# Side-chain swaps in a nanobody against YgiN

The target is the quinol monooxygenase YgiN from Burkholderiales.

Target sequence: MGKTTMVRYKTHPGHAARNAELIAQVFAALARDRPAGIRYLVLRAEDGLSFTHVATLEDGLPVHPLTSLPEFQAFVADIRTRCEVPPEQTGAEVLGRYPA

Starting nanobody, numbered sequentially rather than by an antibody scheme: QVQLVESGGGLVQAGGSLRLSCAASGSTSGILSQGWYRQAPGKQRELVATIDFFGVKNYADSVKGRFTISRDNAKNTVYLQMNSLKPEDTAVYYCRHVLYRGGKLRTYWGQGTQVTVSS

Folding the sequences together gives this model.
């Protein structure tokens, strides 16, 4: 059974486009490497500034599929300087997914 | 530059509890993983607990159910709550942070705090 986390933050107005570009590079790398054991969704809210990451990670993976990824490391490197509201992590239970 | 300072160690009887703290100062941007390791005399340093960017926690089998890692992002502080302590838990406990900086992964360690569990 995997663990699901929500990560929420709000960027400064001038940093949202760069934040989205970094996220696109992470997803390009995921499409390239196709690591097992993760489901990952990233949303930008209609205000253009608020981002939500929903990640489900299987237990016991030998290598973390995101934190080991150079593109994700680059995304995290200066995230706090891009944010007016810093990242906050919350555990979550998946009550449903459609389609499965 | 990150400096890590552990506190909360000491002498405690078996079955007791301690809470370790690891305060980080300096720039903490780029943190990917935070954790606790321990080293008993004559043994190799071993993983105790980690918490990643997403808040996902991982524990050594020997401490599962007894130890809990947590963090307070506002205080740049990571905690290890240690319950039901055993003499085998006696060690120097080290805080570790891994972050991405300057195009590569960087690992920072605290100086360690002694935990002694008497029977």
């Amino acid at each position: 059974m995997g663990k699901t986390t929500m990560v929420r933050y709000k960027t400064h107005p001038g940093h949202a486009a760069r934040n989205a570009e970094l996220i696109a590079q992470v997803f390009a790398a995921l499409a390239r490497d196709r690591p097992a054991g993760i489901r990952y969704l990233v949303l930008r809210a209609e205000d253009g500034l608020s981002f939500t990451h929903v990640a489900t990670l299987e237990d016991g993976l030998p290598v973390h599929p995101l934190t080991s990824l150079p593109e994700f490391q680059a995304f995290v490197a200066d995230i706090r300087t891009r944010c007016e509201v810093p990242p906050e992590q919350t555990g979550a239970e998946v009550l449903g997914r459609y389609p499965a | 530059q990150v400096q890590l300072v552990e506190s909360g160690g000491g002498l405690v009887q078996a079955g007791g509890s301690l809470r370790l703290s690891c305060a980080a100062s300096g720039s903490t941007s780029g943190i990917l993983s935070q954790g606790w390791y321990r080293q008993a005399p004559g043994k190799q340093r071993e993983l105790v607990a980690t918490i990643d960017f997403f808040g996902v926690k991982n524990y050594a089998d020997s401490v599962k159910g007894r130890f809990t890692i947590s963090r307070d992002n506002a205080k740049n502080t990571v905690y290890l709550q240690m319950n039901s302590l055993k003499p085998e838990d006696t060690a120097v406990y080290y805080c570790r942070h891994v972050l991405y900086r300057g195009g590569k992964l960087r690992t920072y360690w605290g100086q360690g705090t002694q935990v002694t569990v008497s029977s």

All structures and effects on binding described here are computed by a model, not measured.

Round 1. The swap D52T puts threonine in place of an aspartate in the binder's CDR2 that lies against target loop residue H64 and hydrogen bonds to it. The change is predicted to be very harmful, and the starting design remains the running best. The variant cannot be placed reliably on the target, so its contacts are unknown. A short, branched, neutral side chain is probably a poor substitute for a carboxylate as the histidine's partner.

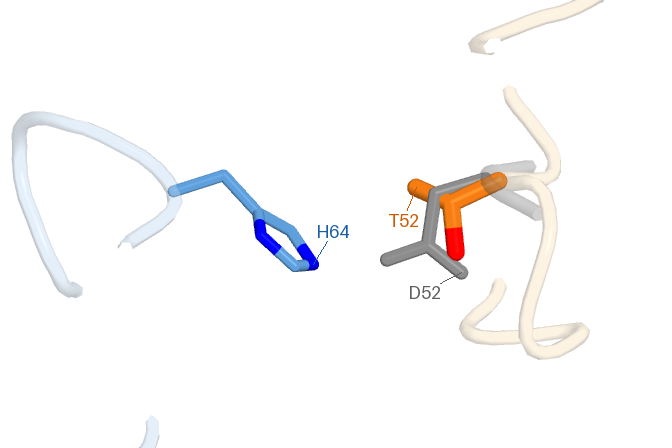
D52T beside target H64, with the old side chain in gray, the new one in orange and the target in blue. These views use one predicted model apiece and draw its polar contacts as dashes; the text goes by what most predictions agree on, which may be fewer bonds.

Round 2. In CDR1, S29D replaces a serine that hydrogen bonds to the backbone of target A77. This swap is computed to be highly favorable and joins the running best. The aspartate rests against target D78 and R80 and hydrogen bonds to the backbone of I79, R80 and T81, as well as to the T81 side chain. Elsewhere, binder D52 loses its packing against target H64. The gain likely arises because a carboxylate can accept hydrogen bonds from neighboring backbone NH groups and a hydroxyl all at once.

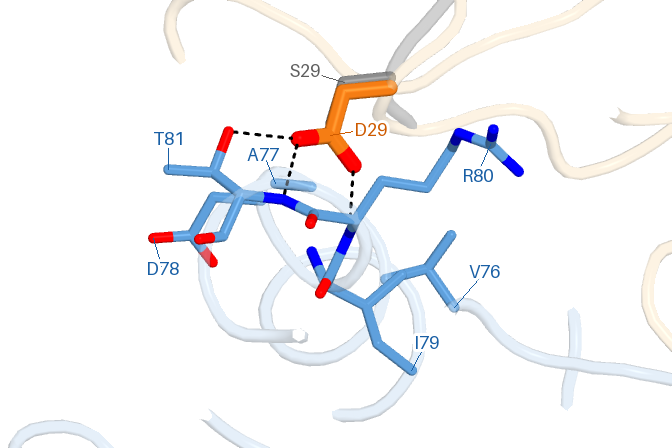
S29D with the target's helical stretch from V76 to T81.

Round 3. D29M exchanges that aspartate, with its hydrogen bonds to target I79, R80 and T81, for methionine. The result is computed to be strongly unfavorable, so D29 stays. No dependable bound arrangement emerges. Methionine is a weak hydrogen bond acceptor, and its hydrophobic bulk presumably offers little to this polar site.

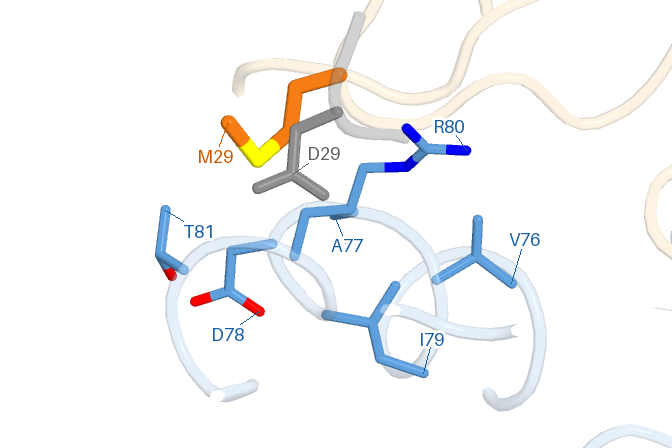
D29M next to target residues V76 through T81.

Round 4. F54Y adds a hydroxyl to a CDR2 ring that sits among target T5, V7, Y40, A55, H64, L66 and F72, with a backbone hydrogen bond to T5. The addition is predicted to be very harmful and is dropped. Tyrosine keeps most of these neighbors and even hydrogen bonds to target Y40 and H53, but it loses H64, while binder F53 loses target V7. The pocket may be too tight for the hydroxyl, or burying it may cost more than the new bonds repay. Extra hydrogen bonds alone do not make a better interface.

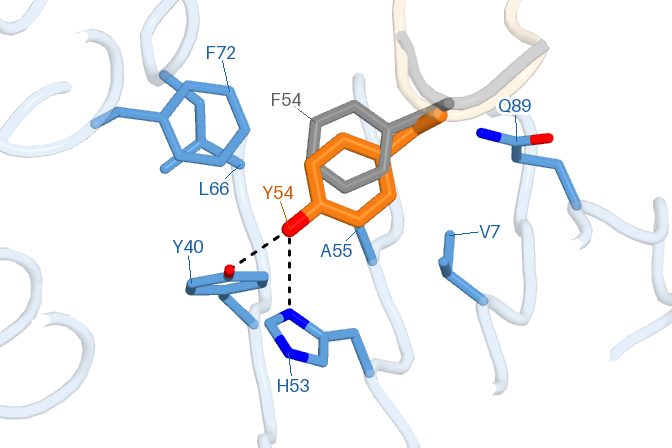
F54Y among target V7, Y40, H53, A55, L66, F72 and Q89.

Round 5. D29E lengthens by one methylene the CDR1 acid that is bonded to target I79, R80 and T81. The longer side chain is computed to be unfavorable, and the running best keeps aspartate. Glutamate makes the same hydrogen bonds and also touches target A77. However, the adjacent binder G30 loses its backbone bonds to target V76 and A77, and binder F53 leaves target V7. It seems that the loop must shift to fit a longer acid into the same site.

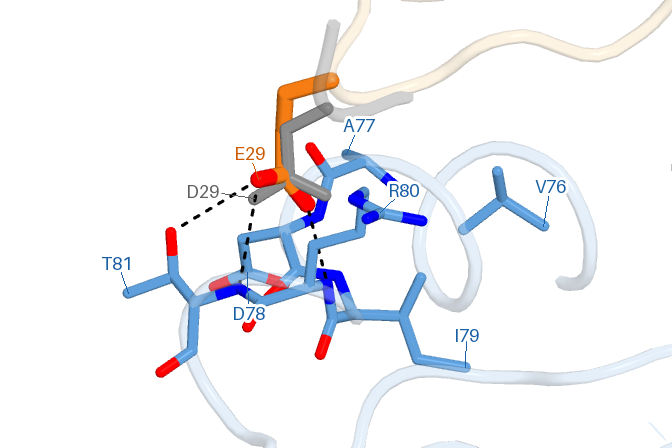
D29E alongside target V76, A77, D78, I79, R80 and T81.

Round 6. The CDR2 swap V56N replaces a valine that only grazes K3 and T5 on a target strand. It is predicted to be harmless but to bring no real gain, so V56 is retained. Asparagine forms a hydrogen bond to target T5. At the interface's edge, such a bond may simply replace one to water.

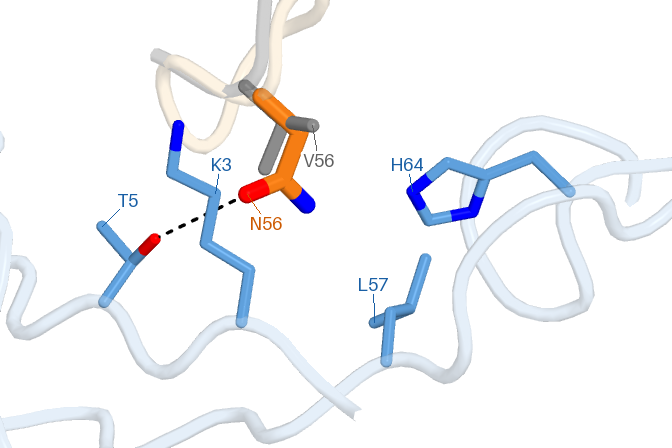
V56N near target K3, T5, L57 and H64.

Round 7. In CDR3, L105S puts serine where leucine leans on target Q73. The effect is computed to be unfavorable, leaving the running best unchanged. Serine hardly reaches Q73, and binder L32 loses contact with target F72, although binder K57 gains a backbone hydrogen bond to target K3. Leucine's bulk probably helps seat the binder along this helix.

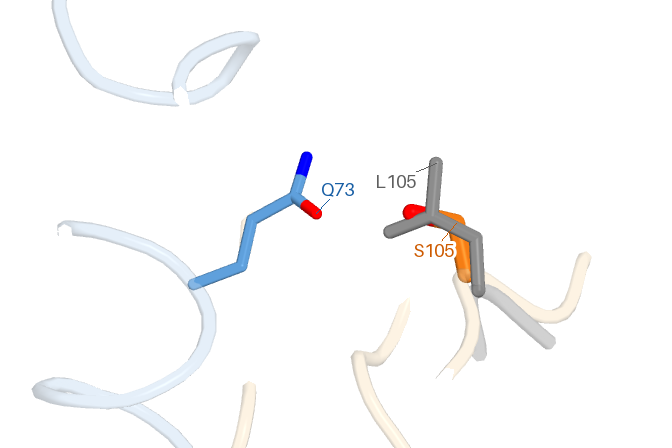
L105S opposite target Q73.

Round 8. Y100V, also in CDR3, trades a tyrosine lying across target Q73, A74 and A77 for valine. The swap is predicted to be helpful and is carried forward. Valine still touches Q73 and A77, but not A74. Binder F53 gains contact with target F75, while binder G30 loses its backbone bond to target V76. The smaller side chain may let the binder settle differently against the helix, though the contacts do not clearly explain the gain.

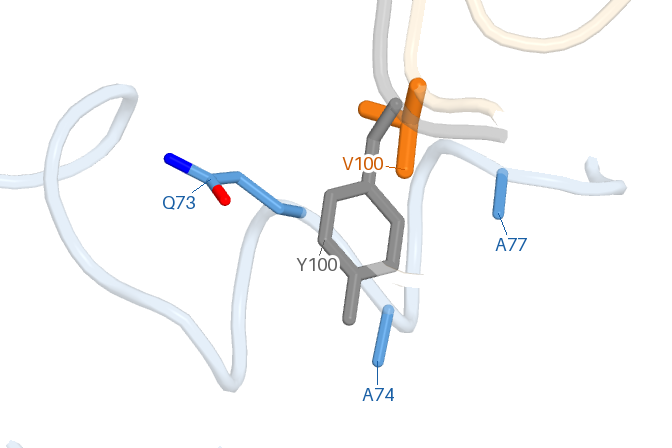
Y100V with target Q73, A74 and A77.

Round 9. D52E/F54M changes two CDR2 residues. In the running best, D52 only brushes target H64, while F54 contacts target T5, V7, Y40, A55, H64, L66 and F72. Together the swaps are computed to be favorable, and both enter the running best. Glutamate hydrogen bonds to H64 and lies against it and target T67. Methionine touches V7, L66 and F72 and makes a backbone hydrogen bond to T5, and binder F53 gains target P87. Longer reach at 52 and a flexible hydrophobic chain at 54 may both contribute, but neither swap is tested alone.

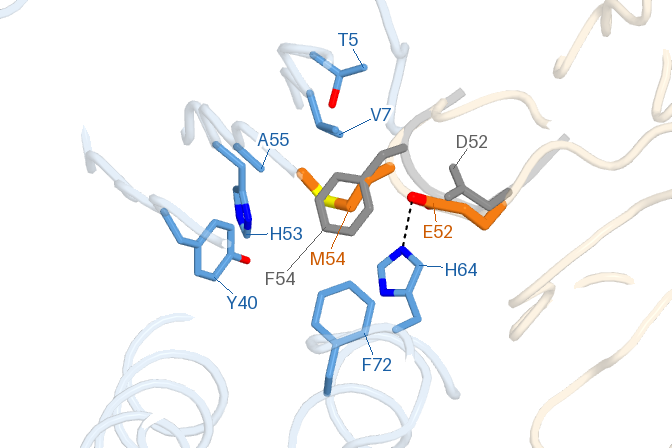
D52E/F54M amid target T5, V7, Y40, H53, A55, H64 and F72.

Round 10. D29M/K57L replaces the CDR1 aspartate bonded to target I79, R80 and T81, along with a CDR2 lysine that makes a backbone hydrogen bond to target K3. The pair is predicted to be very harmful, and neither swap is kept. The modelled complex is too uncertain to show contacts. D29M does similar damage alone in round 3 and could account for this result, leaving the effect of K57L unknown.

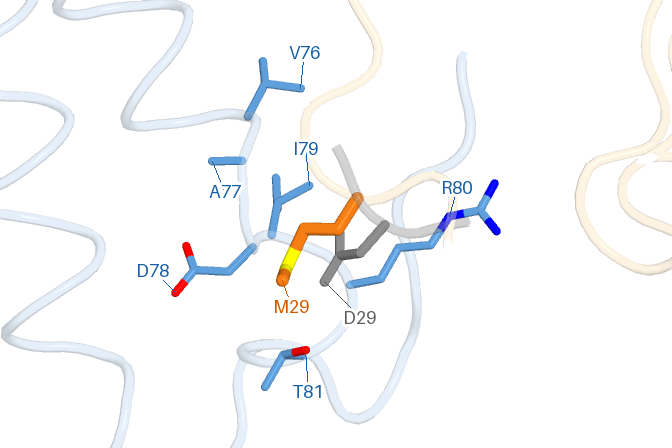
D29M, with the variant laid onto the earlier design's pose, beside target V76 through T81.

Round 11. L32F/M54F puts phenylalanine into both CDR1 and CDR2. Binder L32 nestles among target T67, F72, Q73 and V76, and binder M54 touches target V7, L66 and F72. This combination is computed to be strongly unfavorable, so the running best stands. The model finds no convincing placement for it. Because earlier designs accommodate F54, crowding at position 32 is the likelier cause, but those designs lack E52 and the blame remains uncertain.

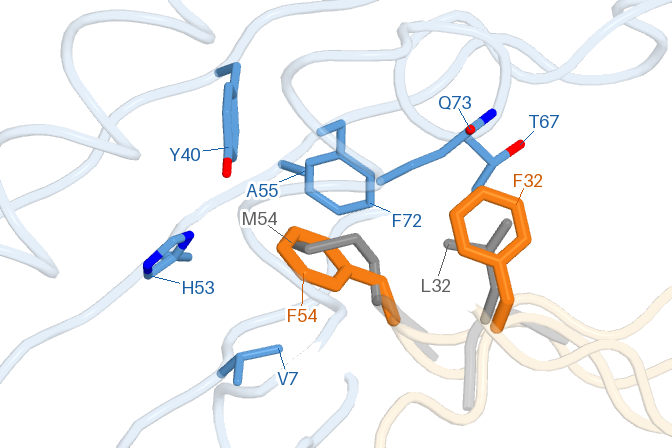
L32F/M54F with target V7, Y40, H53, A55, T67, F72 and Q73.

Round 12. L32V shortens the same CDR1 leucine, which contacts target T67, F72, Q73 and V76. Shortening it is predicted to be harmful, and leucine stays. Valine holds only T67, and binder M54 loses target L66. The position appears to need leucine's length to span the gap between the target's loop and helix.

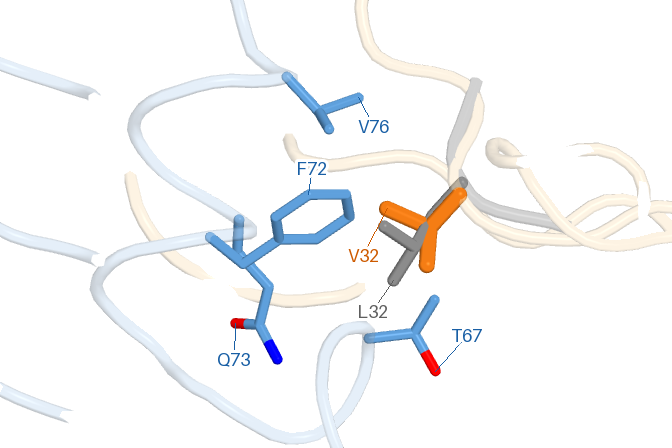
L32V facing target T67, F72, Q73 and V76.

Round 13. F53Q replaces a CDR2 phenylalanine surrounded by target F72, F75, V76, I79 and P87, with a backbone hydrogen bond to Q89. Glutamine is computed to be highly unfavorable here and is not adopted. No trustworthy complex is obtained. A polar amide probably cannot stand in for an aromatic ring among such nonpolar neighbors.

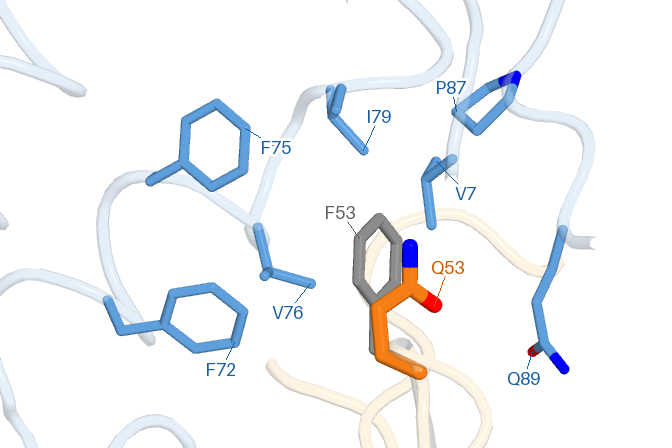
F53Q among target V7, F72, F75, V76, I79, P87 and Q89.

Round 14. F53G removes that ring from target F72, F75, V76, I79 and P87 and leaves no side chain. The removal is predicted to be very harmful, so F53 remains. Glycine makes no lasting contact with the target. Binder M54 picks up target Y9, H53 and F75, but binder D29 loses its contact with target D78 and its bonds to the I79 and R80 backbone. The ring thus seems both to fill a hydrophobic site and to keep CDR1 aligned with its partners.

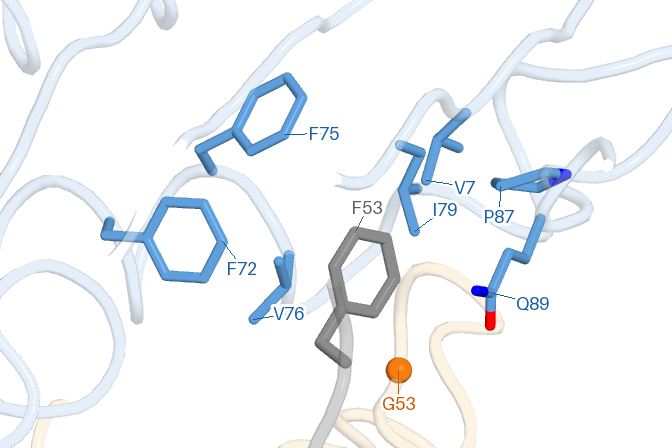
F53G with target V7, F72, F75, V76, I79, P87 and Q89.

Round 15. I31Y/F53T enlarges a CDR1 isoleucine that just skims target V76 and puts threonine in place of the CDR2 ring that meets target F72, F75, V76, I79 and P87. The outcome is computed to be strongly unfavorable, and both swaps are discarded. The variant's position on the target is unresolved. In light of rounds 13 and 14, loss of the ring is probably explanation enough, and I31Y cannot be judged separately.

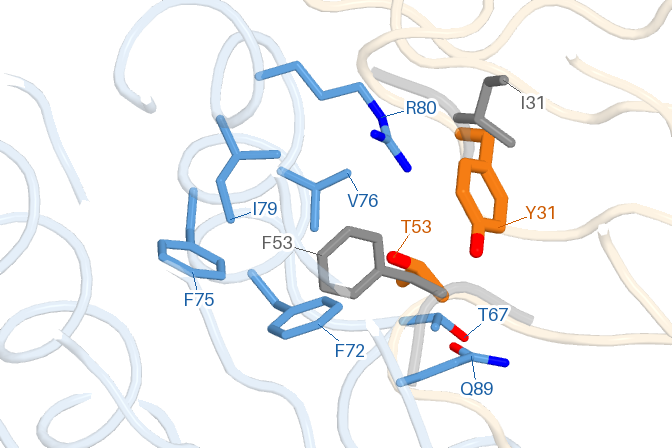
I31Y/F53T near target T67, F72, F75, V76, I79, R80 and Q89.

Round 16. E52N/M54N introduces two asparagines into CDR2, where glutamate engages target H64 and T67 and methionine contacts target V7, L66 and F72. These swaps are predicted to be very harmful, and the running best is unchanged. No reliable contacts can be read from the model. The variant gives up both a charge and a hydrophobic side chain, and either loss could matter.

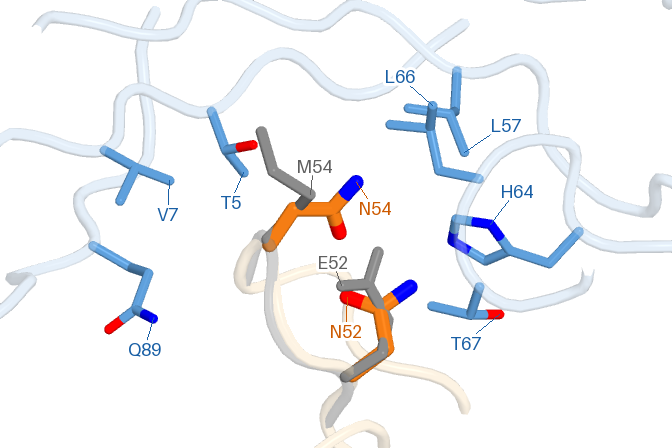
E52N/M54N, laid onto the earlier design's pose, with target T5, V7, L57, H64, L66, T67 and Q89.

Round 17. E52L substitutes leucine for the CDR2 glutamate that hydrogen bonds to target H64 and touches T67. Leucine is computed to be highly unfavorable, so glutamate is kept. The new side chain still lies against H64 but cannot hydrogen bond to it and no longer meets T67. Binder K57 also loses its backbone bond to target K3. Together with round 1, this suggests that the histidine needs a strong hydrogen bond acceptor rather than contact alone.

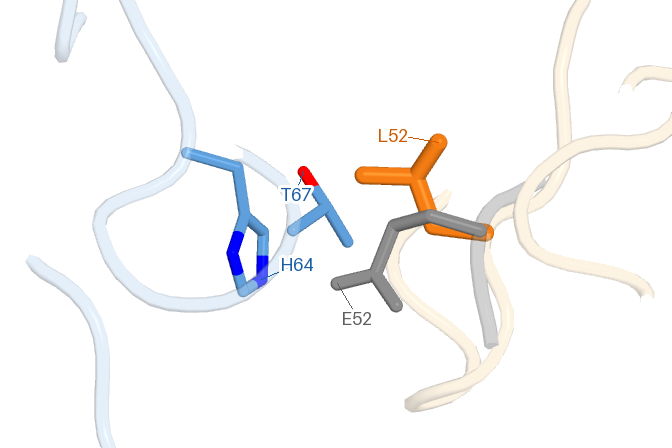
E52L beside target H64 and T67.

The best design overall carries S29D/D52E/F54M/Y100V. Relative to the start, this set is computed to be highly favorable, and its interface is modelled with confidence.

Final sequence: QVQLVESGGGLVQAGGSLRLSCAASGSTDGILSQGWYRQAPGKQRELVATIEFMGVKNYADSVKGRFTISRDNAKNTVYLQMNSLKPEDTAVYYCRHVLVRGGKLRTYWGQGTQVTVSS

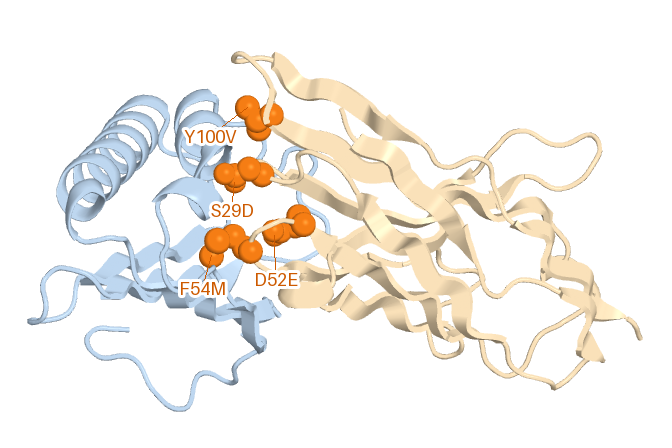
The whole final complex, with the target in pale blue, the binder in pale orange and the side chains that differ from the start as orange spheres.

Against this target, the predictions favor a hydrophobic center flanked by two acids. In the binder's center, phenylalanine at 53 fills the site formed by target F72, F75, V76, I79 and P87, leucine at 32 reaches from target T67 to the helix, and a nonpolar residue at 54 meets target V7, L66 and F72. On one flank, aspartate at 29 has the length and chemistry to bond to the target backbone from I79 to T81 while binder G30 stays bonded to target A77. On the other, an acid at 52 partners target H64, with E52 plus M54 the best combination tried. In CDR3, valine at 100 and leucine at 105 are favored against the helix around target Q73. Binder framework residues R71, N73 and N76 add hydrogen bonds, though their importance is untested.

The predictions disfavor removing either acid, lengthening the one at 29, shortening the leucines at 32 or 105, placing a small or polar residue at 53, or burying a tyrosine hydroxyl at 54.